Reshaping a nanobody against the thioesterase YigI

The surface this nanobody covers on YigI, a medium/long-chain acyl-CoA thioesterase from Nitrogeniibacter, comprises one face of a helix, the strands flanking it and nearby loops.

Target: MGFVGAVMTHLAPGECTIELPYREELSQHHGYFHGGVIGMLADNAAGFAGYTLMPDAASVLTVEYKINLLAPAAGERMIAEGSVVRAGRNLVITRAEVFVARGDERIHCATMQQTLMTMHPA

Starting nanobody: QVQLQESGGGLVQPGGSLRLSCAASGDLFSMFDIGWYRQAPGHQRELVAVKTSRGTTKYTESVKGRFTISRDNARKMVYLQMNSLKPEDTAVYYCNAELRLFSSGVPFKFDYWGQGTQVTVSS

The predicted pose of the binder on its target:
């Protein structure tokens, strides 16, 4: 059940970067990524970042997040950079910063803070 | 980013055995579901066996009792022991690493594949 076309370009303890090339199917307007796609990419990048610090066999529950859209998402690819702010035994606070790229330029188009709950194995 | 390299394929007679190995590179190997798929000419790639990051083992029905998957996270290796081989097992065998988030949201799934190793079972 993966999102077609997304590529994980970085994964390390507490860090995850996911990139998504622009396709017309992902747009709300020609050349602009759909707002729901922005949210999904951010949610996954922040979620995977938190997951890297959870115990083996744990599950992840997204408790909440807030996303702020900062600029129009017009570009050739979208980049979501997820990171852990703080990992406790049960709650993990994460962030994702989302950019759209055109060549060498990057535009910061969204920021997210997310709370995850670690669902420990029985 | 995970890279996978298979080895251990070859020509074997019916009833024989082979052991396939898959060497993985990259961090956080223990988070991935690791498995074997195979593809015969003119057919779609099919699951053979998987050992999930959560410890579950699954086999396709036609190989149960004959094939055993095992996994060594410390060495980043996965193996497929294939016993009692049949001509129908002839295929290219691919190592696969799958990463997904077990979450209530809409999780992305990421797959990484090796280049494959040929297994041929014939007299």

Every structure and every effect on binding here comes from a computer model's assessment of the interface, and none is measured. Numbering is sequential along each chain. Each trial is compared with the parent sequence, the best design so far. Changed residues belong to the binder, and the residues they touch belong to the target.

What do L28M, F108Y and F110I do together? In CDR1, L28 touches L11, A12 and T52. In CDR3, F108 and F110 cover a largely hydrophobic patch including A6 and I18. The trio is predicted to diminish binding. M28 adds P13, but Y108 keeps only N44 and I110 only M8, so lost hydrophobic contact is the likely cause.

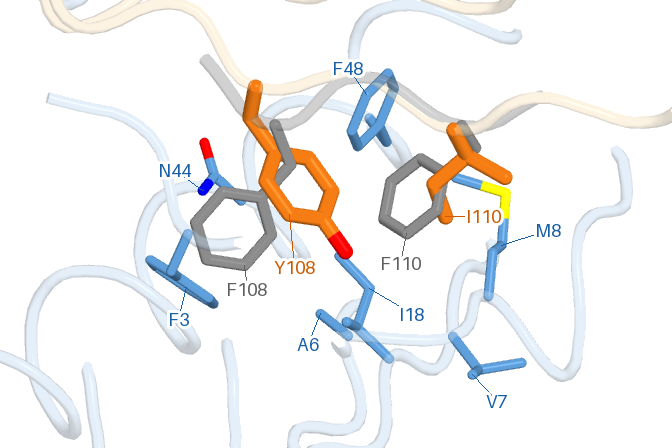
F108Y and F110I beside target M8, I18 and N44, with old side chains gray, new ones orange and target residues blue. Throughout, dashed lines are the polar contacts of just the one model drawn; the discussion ignores those that don't recur across predictions.

How about P107T, F108R, K109Y and F110M? The phenylalanines cover that patch, while P107 and K109 graze M1. This set is also predicted to diminish binding. R108 forms a salt bridge with D43 and Y109 hydrogen-bonds to M1, but these exposed bonds probably cannot replace the lost cover over A6 and I18.

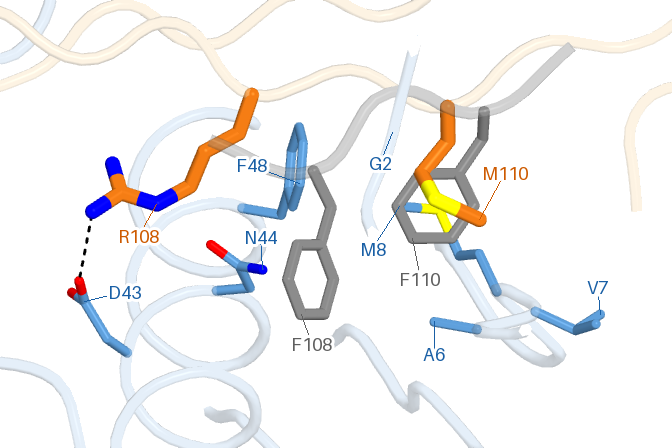
F108R and F110M beside target M8, D43 and N44.

What follows from M31K, R100K and F110Y? M31 rests against Y51 and T52, R100 skims F48 and Y51, and F110 touches A6, V7, M8, I18 and F48. The changes are predicted to boost binding, and all enter the parent sequence. K31 adds a salt bridge with D56 and hydrogen bonds to the Y51 and M54 backbone. Y110 keeps the ring's contacts and hydrogen-bonds to N44. Either could help, as both add polar bonds while retaining their packing.

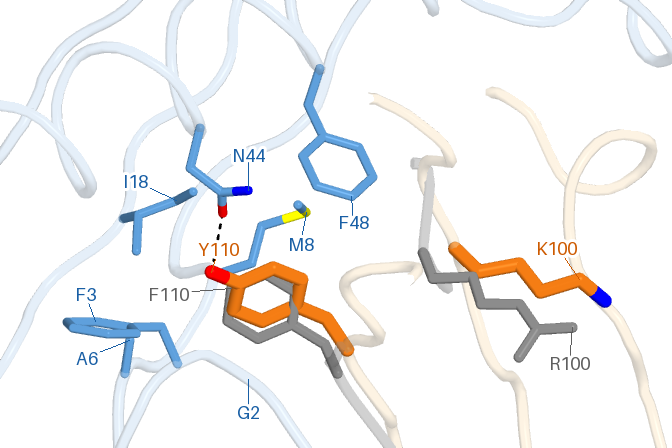
F110Y and R100K with target M8, I18, N44 and F48.

Where do D27Q, L99I, S104N and F108Y lead? D27 touches A12 and P13, L99 meets M8, L11 and F48, S104 has no stable partner, and F108 now lies against F3, N44 and F48. Together they are predicted to boost binding and are carried forward. I99 trades L11 for Y51, and N104 hydrogen-bonds to the T62 backbone, a plausible gain at a previously idle position.

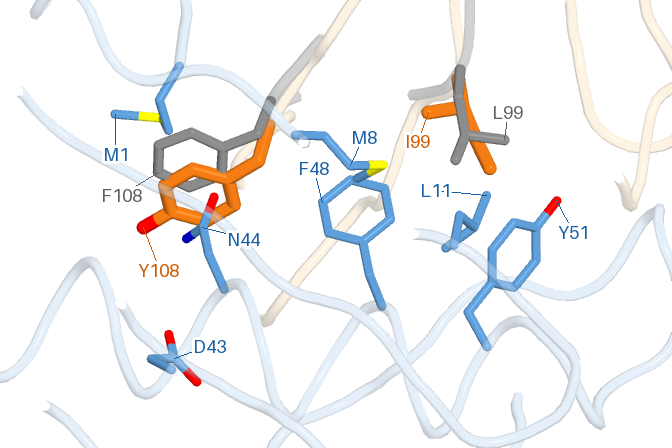
L99I and F108Y with target M8, N44, F48 and Y51.

What of S53T, I99F, F102W and N104G? S53 in CDR2 is free, I99 sits among M8, F48 and Y51, F102 pairs backbones with V60, and N104 holds T62. They are predicted to diminish binding sharply. F99 adds L11, but W102 loses the V60 bond and G104 gives up packing against T62. A loosened hold on this strand may be responsible.

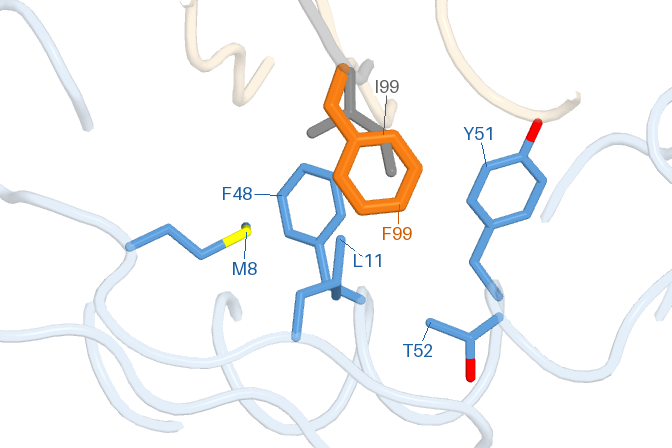
I99F among target M8, L11, F48 and Y51.

What happens with L28F, S30N, Y110N and Y112N? L28 touches L11, A12 and T52, S30 bonds to D56, Y110 fills the patch, and Y112 bonds to the M8 backbone. Predicted binding hardly moves, and the parent sequence stays. N110 and N112 both lose contact, but the binder's Y108 shifts onto M8 and I18, perhaps standing in for the missing ring.

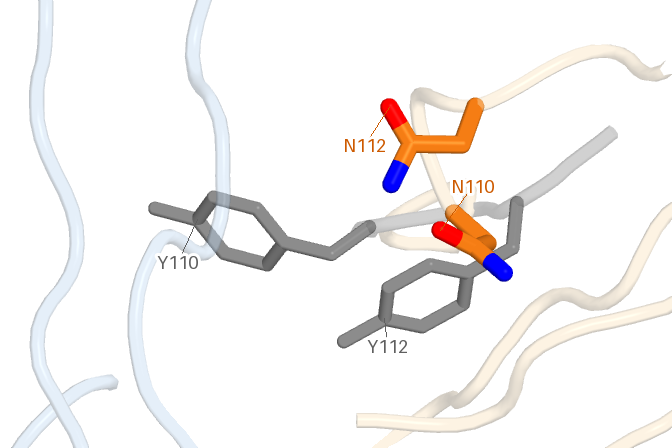
Y110N and Y112N, with the old binder laid onto the new pose and no target residue near enough to draw.

And Y110N alongside S53G and F102S? Y110 fills the patch, S53 touches nothing steadily, and F102 pairs with V60. This combination is predicted to diminish binding greatly. S102 keeps its backbone bond, but N110 reaches only M8 and the binder's R54 loses its bond to A57. No other ring moves in this time, which may explain the difference.

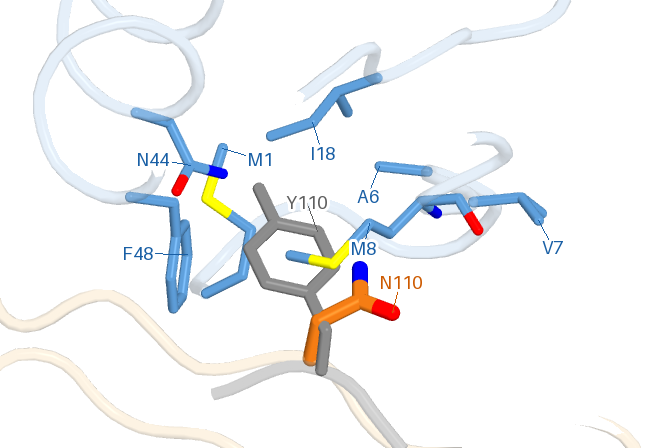
Y110N with target A6, M8, I18 and F48.

How do Q27Y, R54Y, L101M and Y112V fare? Q27 touches A12, R54 and Y112 bond to the backbones of A57 and M8, and L101 nestles among G47, F48, Y51 and V60. Binding is predicted to stay about level, so none is kept. M101 preserves its neighbors while Y54 and V112 lose theirs, suggesting those two peripheral bonds are dispensable.

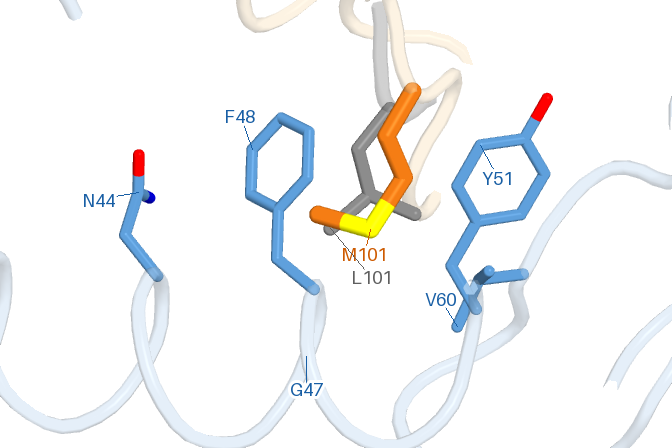
L101M among target G47, F48, Y51 and V60.

What comes of L28S, R54V, Y108S and Y110R? L28 covers L11, A12 and T52, R54 holds A57, Y108 touches M1 and N44, and Y110 fills the patch. The set is predicted to diminish binding steeply. S28 only brushes T52, and R110 keeps only M8. Although S108 bonds to N44, polar side chains probably leave too much hydrophobic surface uncovered.

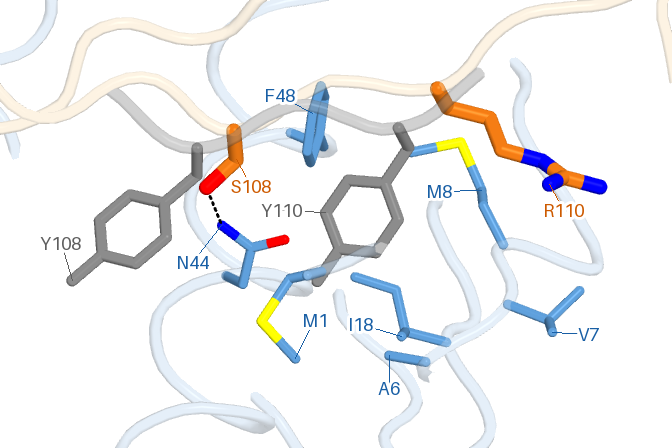
Y110R and Y108S with target M8, I18, N44 and F48.

What about S53A, I99F, N104Q and Y110F? S53 is free, I99 meets M8, F48 and Y51, and N104 and Y110 hydrogen-bond to T62 and N44 respectively. These are predicted to diminish binding severely. Q104 and F110 keep most of their packing but lose those bonds, which may matter. Both trials with F99 fare badly, so crowding is also possible, though both alter positions 53 and 104 too.

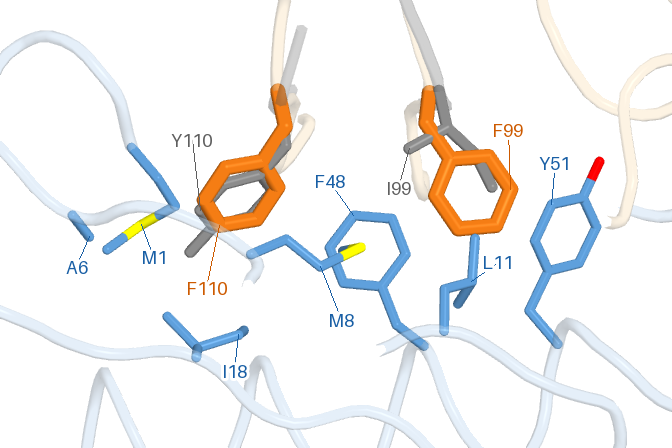
Y110F and I99F with target M8, I18, F48 and Y51.

What is the effect of F102Y, S103T and K109S? F102 and K109 pair backbones with V60 and M1, and S103 bonds to T62. The model predicts little change in binding, and the parent sequence stands. Y102 keeps its bond, S109 switches to G2, and T103 loses its bond. Backbone pairing can likely accommodate different side chains.

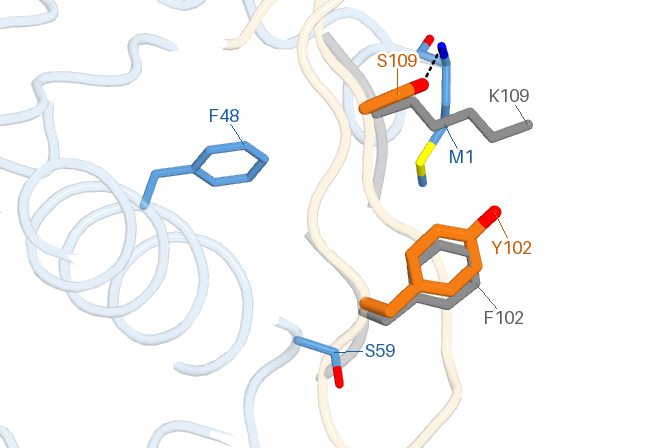
K109S and F102Y with target M1, F48 and S59.

How does the interface take L28F, R54F, F102V and S103P? L28 lies against L11, A12 and T52, while R54, F102 and S103 bond to A57, V60 and T62 respectively. Predicted binding is again roughly unchanged, and nothing is adopted. F28 adds P13. V102 loses its bond, but P103 contacts V60 and L61 and bonds to the T62 backbone, possibly compensating.

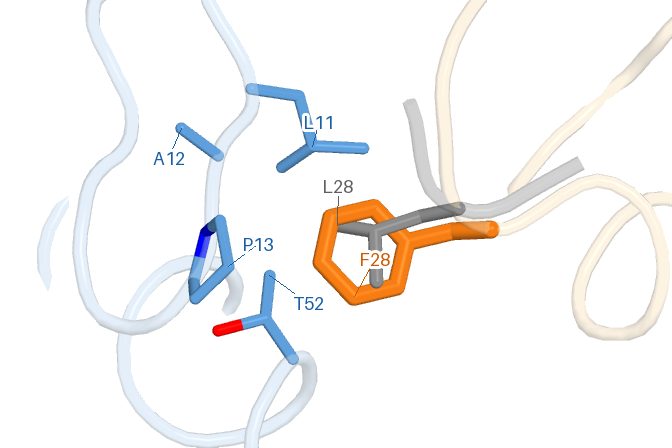
L28F beside target L11, A12, P13 and T52.

What results from L28G, R54K, Y110A and Y112F? L28 and Y110 cover their hydrophobic sites, while R54 and Y112 bond to A57 and M8. The changes are predicted to diminish binding heavily. K54 finds the D56 and A58 backbone, but G28 loses contact, A110 retains only M8, and F112 loses its bond. Shrinking two hydrophobic side chains is the likeliest cost.

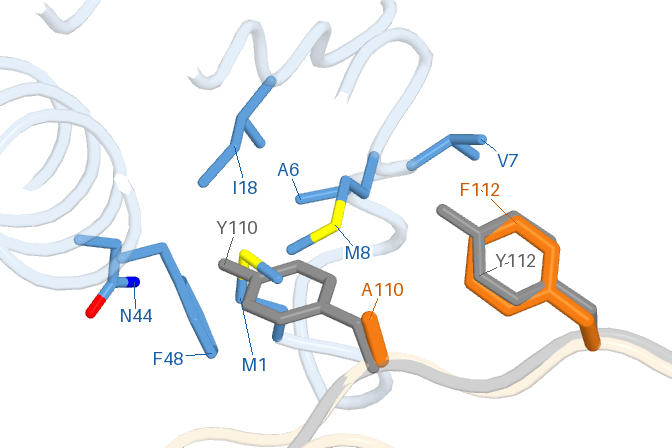
Y110A and Y112F with target A6, M8, I18 and F48.

What do L101M, F102Y, P107V and K109S bring? L101 sits between the helix and V60, F102 and K109 pair with V60 and M1, and P107 is free. They are predicted to boost binding and join the parent sequence. M101 keeps its neighbors, Y102 adds S59, V107 stays free, and S109 loses its bond. Three of these changes appeared in neutral trials, and the contacts do not clearly explain the gain.

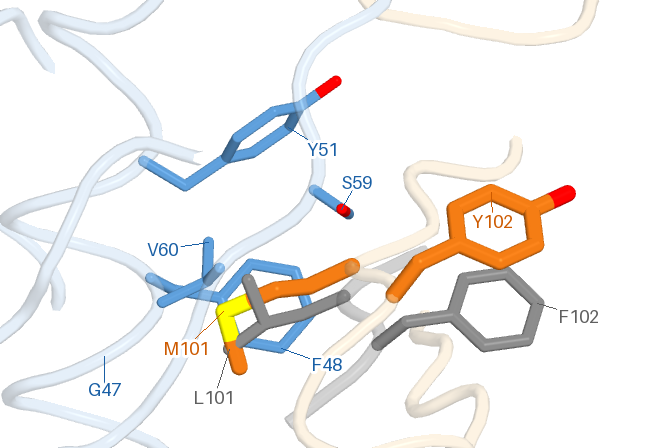
L101M and F102Y with target F48, Y51, S59 and V60.

How do Y102W, Y108F and Y110L compare? Y102 meets S59 and V60, Y108 touches N44 and F48, and Y110 spans the patch. They are predicted to diminish binding substantially. W102 keeps its contacts, but F108 loses F48, and L110 loses A6, V7 and the N44 bond. Hydrophobicity alone seems insufficient here.

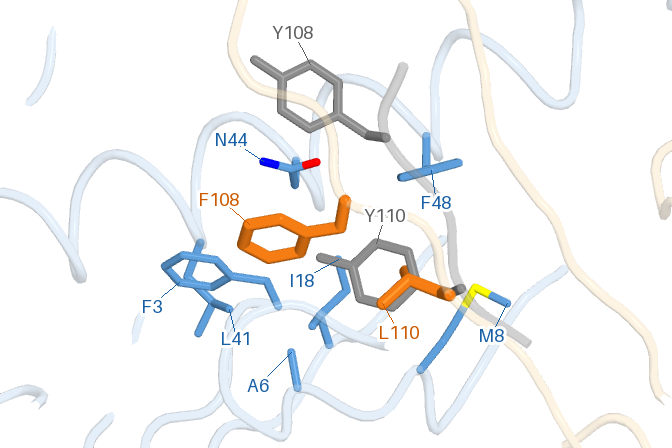
Y110L and Y108F with target M8, I18, N44 and F48.

What happens with S30D, Y102M, Y108R and Y110D? S30 bonds to D56, Y102 meets S59 and V60, and the other tyrosines contact N44 and F48. The set is predicted to diminish binding markedly. M102 and R108 keep their neighbors, but D30 loses its bond, plausibly repelled by D56. D110 bonds to the M8 backbone yet abandons most of the patch, which probably suits a charge poorly.

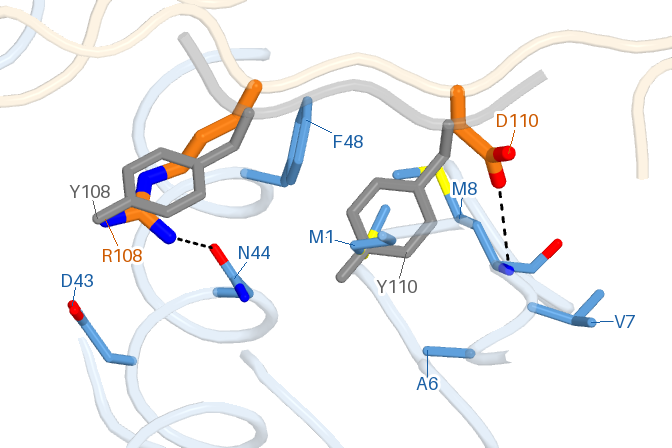
Y110D and Y108R with target M8, D43, N44 and F48.

The best design carries D27Q, M31K, L99I, R100K, L101M, F102Y, S104N, P107V, F108Y, K109S and F110Y. Its modelled interface is confident, and it is predicted to bind far better than the start.

Final nanobody: QVQLQESGGGLVQPGGSLRLSCAASGQLFSKFDIGWYRQAPGHQRELVAVKTSRGTTKYTESVKGRFTISRDNARKMVYLQMNSLKPEDTAVYYCNAEIKMYSNGVVYSYDYWGQGTQVTVSS

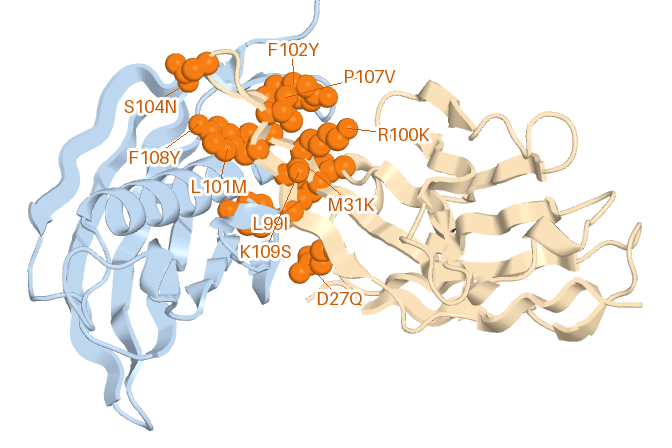
The whole final complex, with the target pale blue, the binder pale orange and side chains differing from the start as orange spheres.

Since no change is tested alone, the lessons are inferences. The predictions favor an aromatic ring over the target's A6, M8, I18 and F48, preferably tyrosine at binder position 110, which also bonds to N44, with another ring at 108. They favor aliphatic side chains at 99 and 101 against the target's F48 and Y51, and a sizeable hydrophobic one at 28 beside L11 and T52.

Around that core, they favor lysine at 31 and a neutral hydrogen-bonding side chain at 30 facing the target's D56, and backbone pairing with its V60 to T62 strand, supported by asparagine at 104. They generally disfavor small or charged residues at 110, serine or glycine at 28 and, less certainly, phenylalanine at 99 or aspartate at 30.